# Minibinder design review: Peptidase M52

The target was Peptidase M52 from Micromonosporaceae.

Target sequence: MDGRRVVIGLGNEYRRDDAFGLRVLGELADRQAYDSRLRGVDLRISDGEPTRLLDAWAGAGLAVVIDVADAGGRRPGEWTERDLPDGAELSGAAAASGHAIGLGTTLALGRALGRLPDRLVALVTFADQFGFGTELSVPVAAAVQPVVDRVCALVGTR

Starting binder sequence: VEEIEEERDDDGRGFRFRYRAEASDGSRLYVDQSFPGDVDEDAKTAAMSFIRRLIRRWRALRRR

Modelled complex:
């Protein structure tokens, strides 16, 4: 991977499980000091606004987006990985994310404008505690380290 | 190189916080968060406290 690598954590710190992406980014920021796989990687915290997402990932060789979605029928803390290099439909968890426009809408806009990364990977964790508060629920907190580990593996691929 | 910006909205109630830094090894940290005017002050304070702590840790770990 010779292009820019960017990892984008989406969410809101004061809405409990909606802070998941920010907590993953916090762990990555700490780990970046000693994990060579993260050397030179752009770390970004975003509230998910589509224009800012497009700016963050356009032209990147790899963009990894970390988000949370309403669990619906899924177990909180369960997470999925979707590799979206060709603009494949984000009909599942990412389309149901807690952000009003959602990742799928931003992807569709980026495709229409020619503003996509070479590779886009979405890591989406399911959650159901979005009330006021700063603490992640126990199952969602337990997903932080596995998702951090997956991000490091993804950005570590040459 | 490190840049910090805080901007209030034209109506004076919301604000946008941006932070951008690049370490000598090419690692970058970028934060761009907007707080609409209707987000209460306690919520804004809690979110900014987390963001500032994250930035402080990132900076400190790269000063060795």
């Amino acid at each position: 991977m010779d292009g820019r690598r960017v990892v984008i954590g989406l969410g809101n710190e004061y809405r409990r499980d909606d802070a998941f992406g920010l907590r993953v980014l916090g762990e990555l920021a700490d780990r970046q000091a000693y994990d060579s796989r993260l050397r030179g990687v752009d770390l970004r915290i975003s509230d998910g606004e589509p224009t800012r997402l497009l700016d963050a990932w356009a032209g990147a060789g790899l963009a990894v987006v970390i988000d949370v979605a309403d669990a619906g029928g899924r177990r909180p803390g369960e997470w999925t990985e979707r590799d979206l290099p060709d603009g494949a439909e984000l009909s599942g968890a990412a389309a149901a994310s807690g952000h009003a426009i959602g990742l799928g809408t931003t992807l569709a806009l980026g495709r229409a404008l020619g503003r996509l990364p070479d590779r886009l990977v979405a890591l989406v964790t399911f959650a159901d505690q979005f009330g006021f508060g700063t603490e992640l629920s126990v199952p969602v907190a337990a997903a932080v380290q596995p998702v951090v580990d997956r991000v490091c593996a993804l950005v570590g691929t040459r | 190189v490190e840049e910090i910006e805080e901007e209030r909205d034209d109506d004076g109630r919301g604000f946008r916080f941006r932070y951008r830094a690049e370490a000598s090894d090419g690692s970058r940290l970028y934060v761009d968060q907007s707080f609409p005017g209707d987000v209460d002050e306690d919520a804004k304070t809690a979110a900014m406290s987390f963001i500032r702590r994250l930035i402080r840790r990132w900076r400190a770990l790269r000063r060795r």

All structures and binding changes were predicted by computation, and none was checked experimentally.

## Trial 1: Asp25 to Tyr and Trp58 to His

In the starting binder, the first reference, loop residue Asp25 lay against target Arg39, while helix residue Trp58 touched target Ala29 and hydrogen-bonded to target Gln32. Mutating both gave a large predicted loss and was dropped. The binder could not be placed reliably, so neither mutation could be singled out.

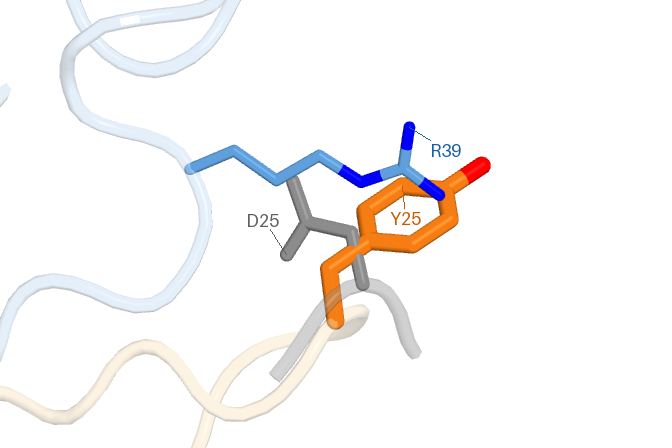
Asp25 to Tyr beside target Arg39, with the old side chain gray, the new one orange and the target blue. Throughout, dashed lines are the polar contacts of just the one model drawn; some don't hold up in repeat predictions, and the text doesn't count them.

## Trial 2: Arg62 to His

Near the binder's C-terminus, Arg62 touched target Gln32 and Ala33 and hydrogen-bonded to the target's Gln32 and Ala29 backbone. The mutation was computed to be neutral and was not kept. His62 retained only the Gln32 packing, suggesting that those hydrogen bonds contributed little.

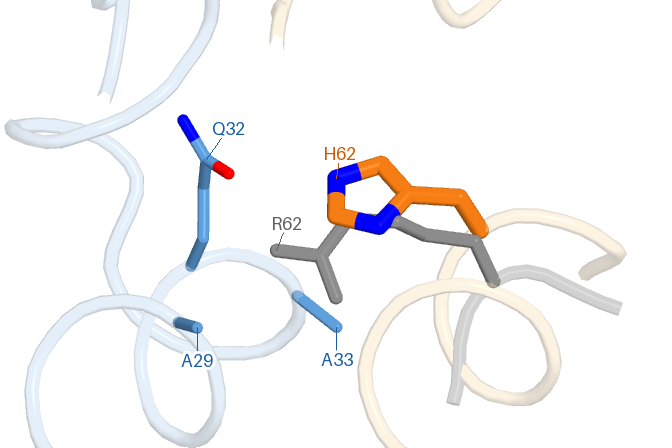
Arg62 to His, with target Ala29, Gln32 and Ala33.

## Trial 3: Gly26 to Leu and Ser27 to Thr

At the start of the binder's third strand, Gly26 grazed target Gly40, and Ser27 hydrogen-bonded to the target's Gln32 and Gly40 backbone. The pair was computed to be unfavorable and was discarded. No dependable complex emerged to explain why, although added bulk may have crowded this corner.

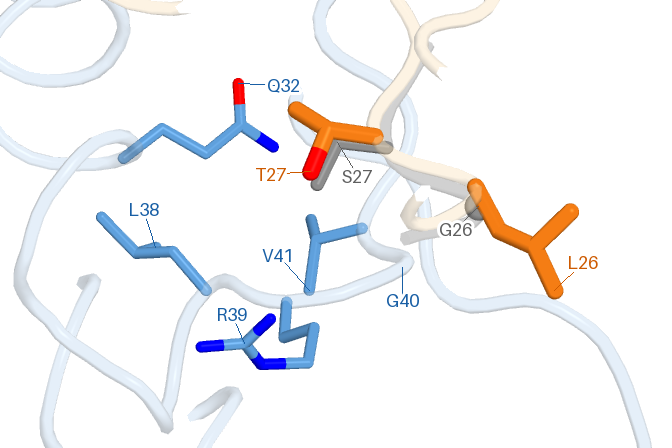
Gly26 to Leu and Ser27 to Thr, near target Gln32 and Leu38 through Val41.

## Trial 4: Ala43 to Leu

Ala43, on the binder's helix, scarcely reached target Tyr14. The mutation brought a predicted gain and entered the reference. Leu43 nestled against target Tyr14, Phe132 and Gly133, and binder Pro36 also met that tyrosine. The longer hydrophobic side chain probably covered an aromatic patch that alanine had left open.

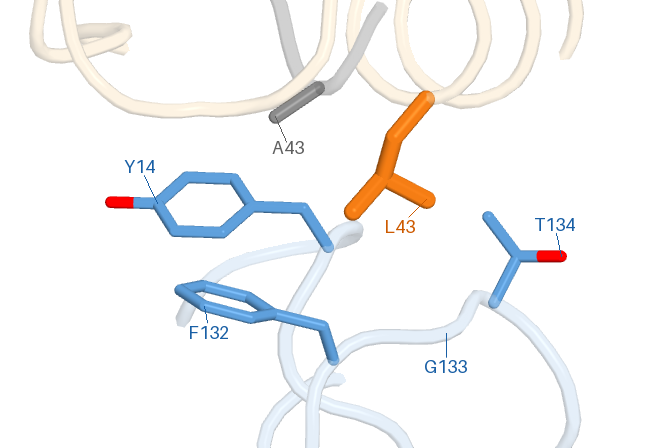
Ala43 to Leu, with target Tyr14, Phe132, Gly133 and Thr134.

## Trial 5: Tyr30 to Met and Arg57 to Tyr

Binder Tyr30 paired its backbone with target Leu43 and Ile45 and leaned on target Arg44; helix residue Arg57 formed a salt bridge with target Asp30. A large predicted loss left the reference unchanged. Removing the salt bridge may have mattered, but with two mutations and no reliable binding geometry, the cause stayed open.

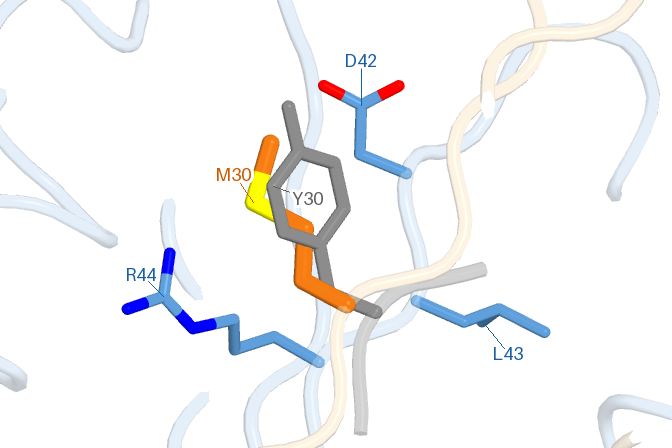
Tyr30 to Met, with target Asp42, Leu43 and Arg44.

## Trial 6: Asp25 to Met

The binder's Asp25 rested against target Arg39. Methionine there was computed to be unfavorable and was rejected. It touched the same arginine, so the contacts offered no explanation, though losing a negative charge beside a positive one was a plausible cost.

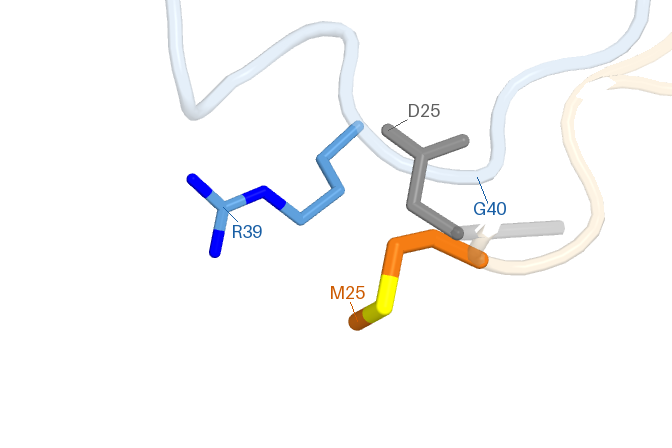
Asp25 to Met, beside target Arg39 and Gly40.

## Trial 7: Leu54 to Lys

Leu54, on the binder's helix, sat against the target's helix at Gly26 and Ala29. The result was a predicted loss, and leucine stayed. Lys54 still touched target Gly26 and gained a salt bridge to target Asp30, but left Ala29. Binder Phe50 lost target Leu22, while binder Asp32 reached target Arg52. The new charge pair apparently could not repay the lost hydrophobic packing.

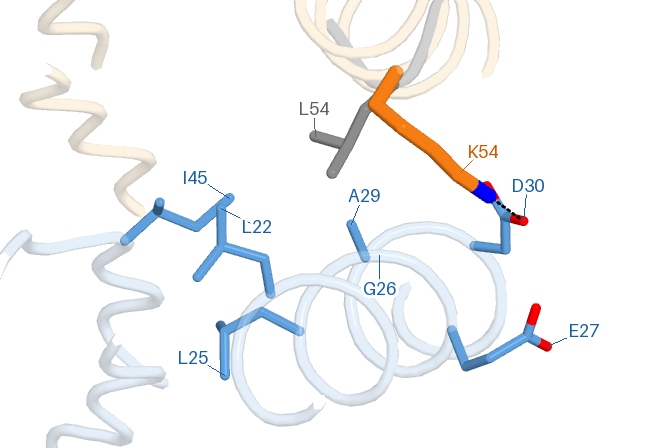
Leu54 to Lys, among target residues including Leu22, Gly26, Ala29 and Asp30.

## Trial 8: Tyr30 to Thr and Ala47 to Ser

Binder Tyr30 lay along the target's strand at Leu43 through Ile45, and helix residue Ala47 touched target Glu13. Together the mutations were computed to be favorable, and both joined the reference. Thr30 and Ser47 made the same contacts as their predecessors. Threonine suits strands and serine could suit an acidic neighbor, but neither could be credited alone.

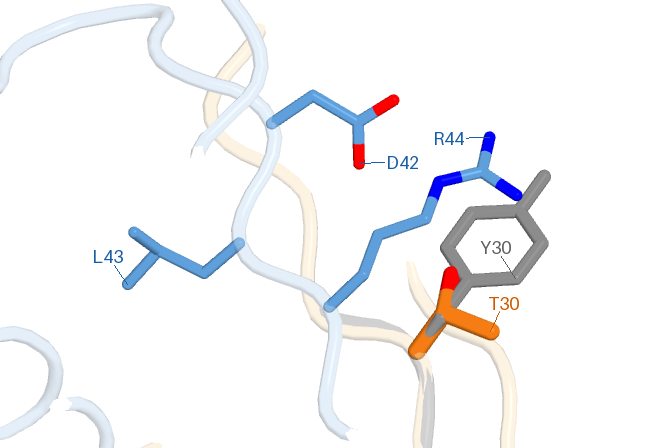
Tyr30 to Thr, opposite target Asp42, Leu43 and Arg44.

## Trial 9: Thr30 to Ile

Binder Thr30 made backbone hydrogen bonds with target Leu43 and Ile45 and touched target Arg44. Isoleucine produced a predicted loss and was set aside. Local contacts survived, but binder Arg28 traded its backbone pairing with target Val41 for a bond to target Asp42, and binder Ser27 shifted its packing from target Gln32 to Gly40. The strand's beginning may have been displaced.

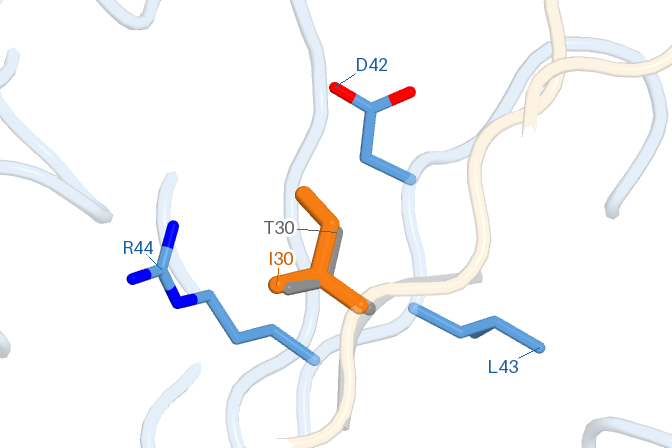
Thr30 to Ile, with target Asp42, Leu43 and Arg44.

## Trial 10: Thr30 to Ile and Val31 to Leu

Binder Thr30 and Val31 rested on target Arg44 and Ile45, respectively. The combination was computed to be unfavorable and was not adopted. Both positions kept their contacts, but binder Ser27, Arg28 and Leu29 lost interactions with target Gln32, Val41 and Leu43, respectively. Leu31 evidently did not repair the disturbance seen with Ile30 alone.

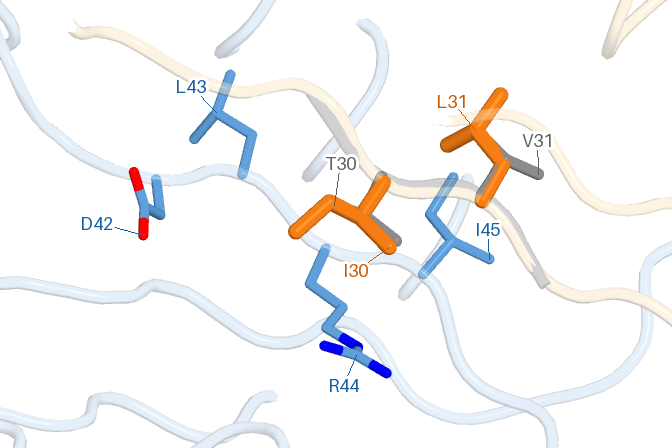
Thr30 to Ile and Val31 to Leu, along target Asp42 through Ile45.

## Trial 11: Gly26 to Glu

Binder Gly26 only brushed target Gly40. Predicted binding was essentially unchanged, and glycine was retained. Glu26 made the same marginal contact, so its carboxylate probably found no useful partner.

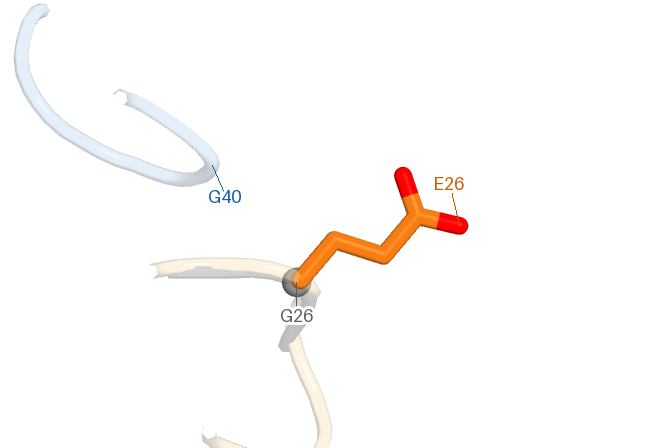
Gly26 to Glu, beside target Gly40.

## Trial 12: Ser34 to Thr

In the reference, Ser34 on the binder's third strand hydrogen-bonded to target Asp47. The mutation was computed to be neutral and was not carried forward. Thr34 bonded to both target Asp47 and Arg52; the extra bond perhaps merely replaced one with water.

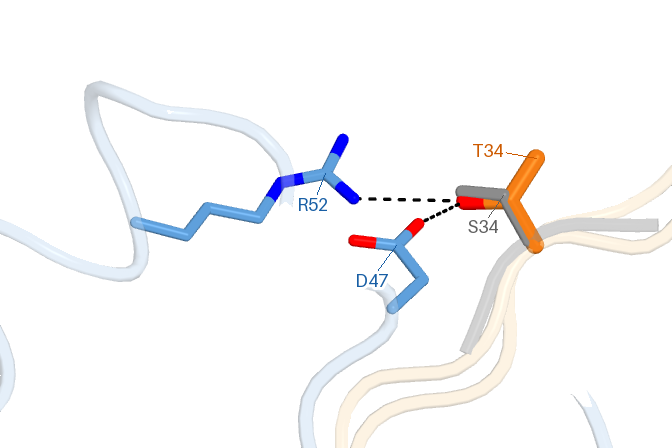
Ser34 to Thr, with target Asp47 and Arg52.

## Trial 13: Ser34 to Phe

This mutation removed the binder hydroxyl that bonded to target Asp47. No clear change was predicted, and serine remained. Phe34 made a backbone hydrogen bond to target Tyr14. Binder Arg16 gained a salt bridge with target Asp47, while binder Arg18 approached the like-charged target Arg52. These changes may have offset one another.

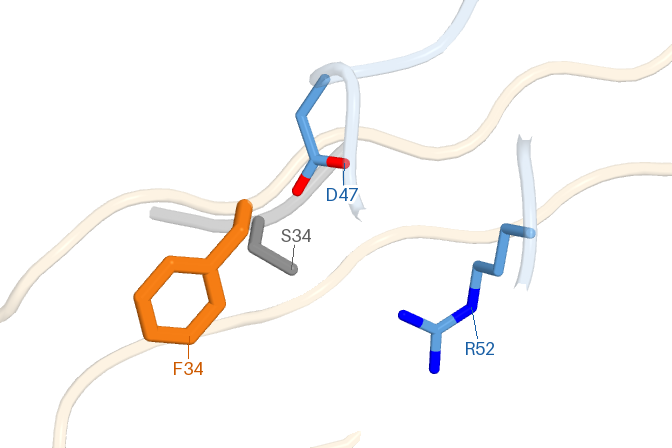
Ser34 to Phe, with target Asp47 and Arg52.

## Trial 14: Ser47 to Ile and Leu61 to Met

On the binder's helix, Ser47 touched target Glu13, and Leu61 touched target Asp30 and Ala33. The pair caused a large predicted loss and was dropped. Met61 kept its neighbors and Ile47 added target Tyr14, but binder Leu29 lost target Leu43, and binder Gln33 lost target Gly11 and Ile45. Bulk at position 47 might have pushed the strand away, although that mutation was not isolated.

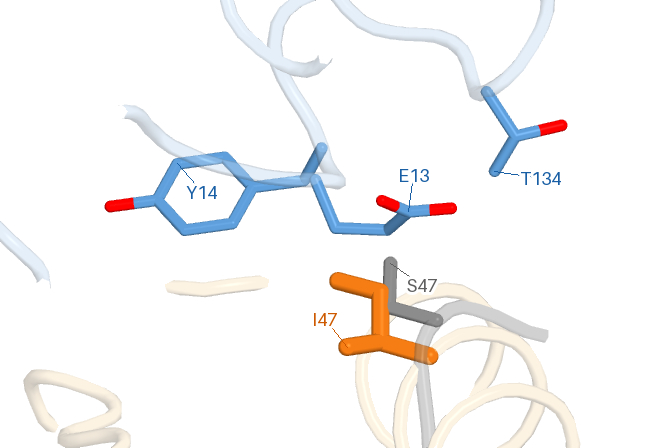
Ser47 to Ile, near target Glu13, Tyr14 and Thr134.

## Trial 15: Thr30 to Trp

Binder Thr30 lay against target Arg44 within the paired strands. Tryptophan was computed to be unfavorable, so threonine stayed. Trp30 preserved the local contacts, yet binder Ser27 lost its packing against target Gln32, and binder Arg28 its backbone pairing with target Val41. Isoleucine had done likewise, suggesting that larger hydrophobic residues here unsettled the strand.

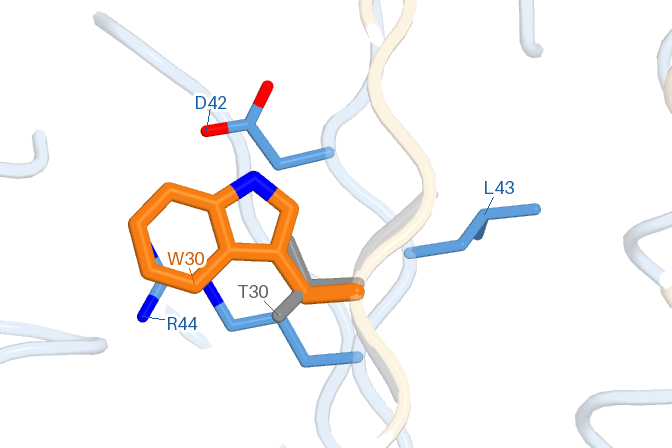
Thr30 to Trp, with target Asp42, Leu43 and Arg44.

## Trial 16: Phe50 to Trp

Phe50 extended from the binder's helix onto target Glu13, Leu22 and Arg23. This mutation yielded a predicted gain and became part of the reference. Trp50 kept all three contacts and added target Gly26, probably because its larger ring covered more of the target's helix.

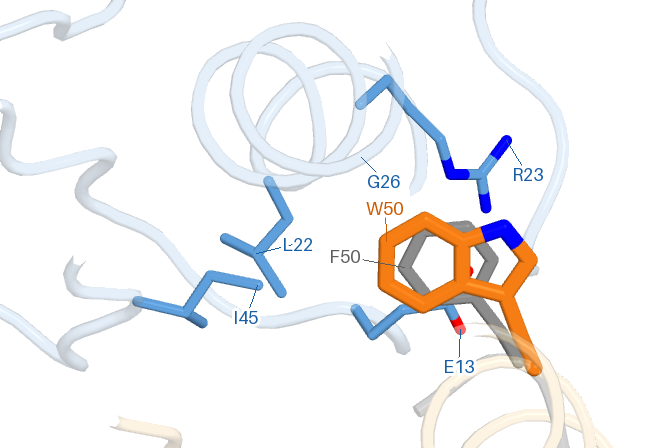
Phe50 to Trp, among target Glu13, Leu22, Arg23, Gly26 and Ile45.

## Trial 17: Pro36 to Tyr and Arg57 to Glu

The binder's loop residue Pro36 rested on target Tyr14, and its Arg57 paired with target Asp30. The mutations were computed to be unfavorable and were discarded. Tyr36 hardly reached target Tyr14, although binder Ser34 gained a backbone hydrogen bond there, and Glu57 put a negative charge beside target Asp30. Repulsion and poorer packing could each have contributed.

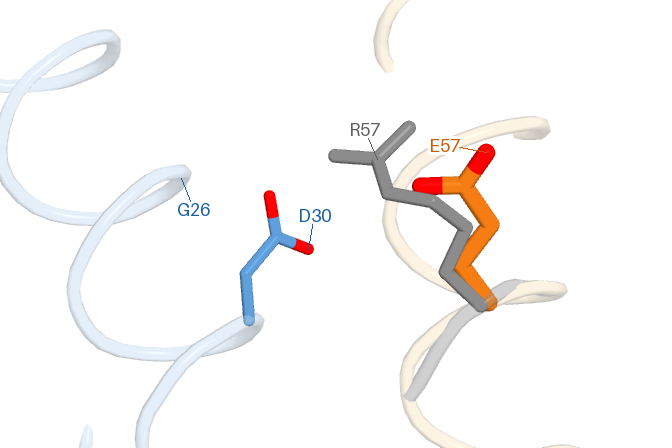
Arg57 to Glu, near target Gly26 and Asp30.

## Trial 18: Gln33 to Tyr and Val39 to Phe

Binder Gln33 hydrogen-bonded to the backbone of target Gly11 and Glu13 and touched target Leu22 and Ile45; loop residue Val39 touched target Tyr14. The predicted loss was large, and the reference stood. Phe39 kept its contact, while Tyr33 exchanged target Glu13 and Leu22 for Asn12, Ser46 and Asp47. Despite new contacts at binder Ser34 and Leu54, binder Arg28 lost its salt bridge to target Asp42, and binder Phe35 left target Tyr14. The added bulk probably rearranged the interface.

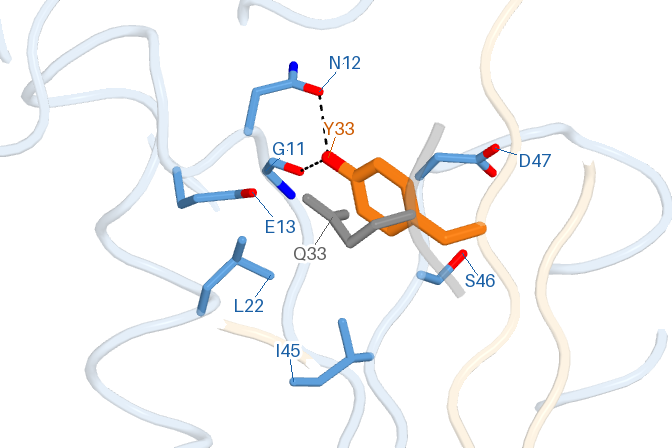
Gln33 to Tyr, with target Gly11 through Glu13, Leu22 and Ile45 through Asp47.

## The final design and what the target wants

The best design came from trial 16 and combined Tyr30 to Thr, Ala43 to Leu, Ala47 to Ser and Phe50 to Trp, for a large predicted gain over the start.

Final sequence: VEEIEEERDDDGRGFRFRYRAEASDGSRLTVDQSFPGDVDEDLKTASMSWIRRLIRRWRALRRR

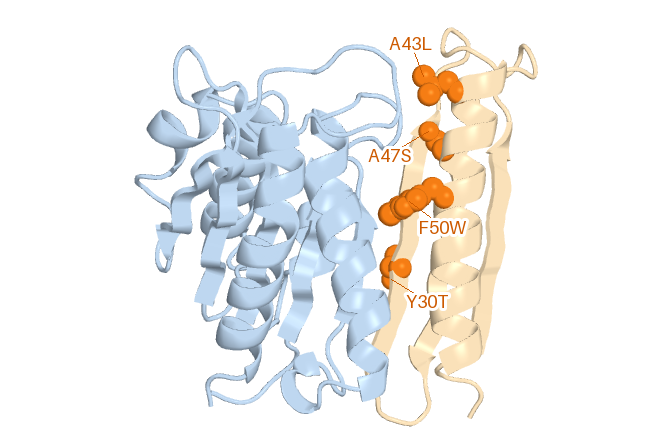
The final complex, with the target pale blue, the binder pale orange and the mutated side chains as orange spheres.

The predictions favored a binder strand whose positions 28, 30 and 32 paired with the backbone of target Val41, Leu43 and Ile45. Threonine suited binder position 30 better than isoleucine or tryptophan, and binder Gln33 supplied polar bonds to the target's loop backbone.

The clearest predicted gains came from fuller hydrophobic packing by the binder's helix: leucine at 43 against target Tyr14 and Phe132, and tryptophan at 50 against target Leu22 and Gly26. Binder Phe35, Pro36 and Val39 also surrounded that tyrosine. The favored binder kept leucine at 54, aspartate at 25 near target Arg39, arginine at 57 opposite target Asp30 and tryptophan at 58 against target Ala29. Its small Ser47 hydrogen-bonded to target Glu13 in the final model.

The predictions argued against lysine at binder position 54 and methionine at 25 and, on paired mutations only, against bulk at 33 or 47 and replacing Arg57. Single mutations at binder positions 26, 34 and 62 made little computed difference.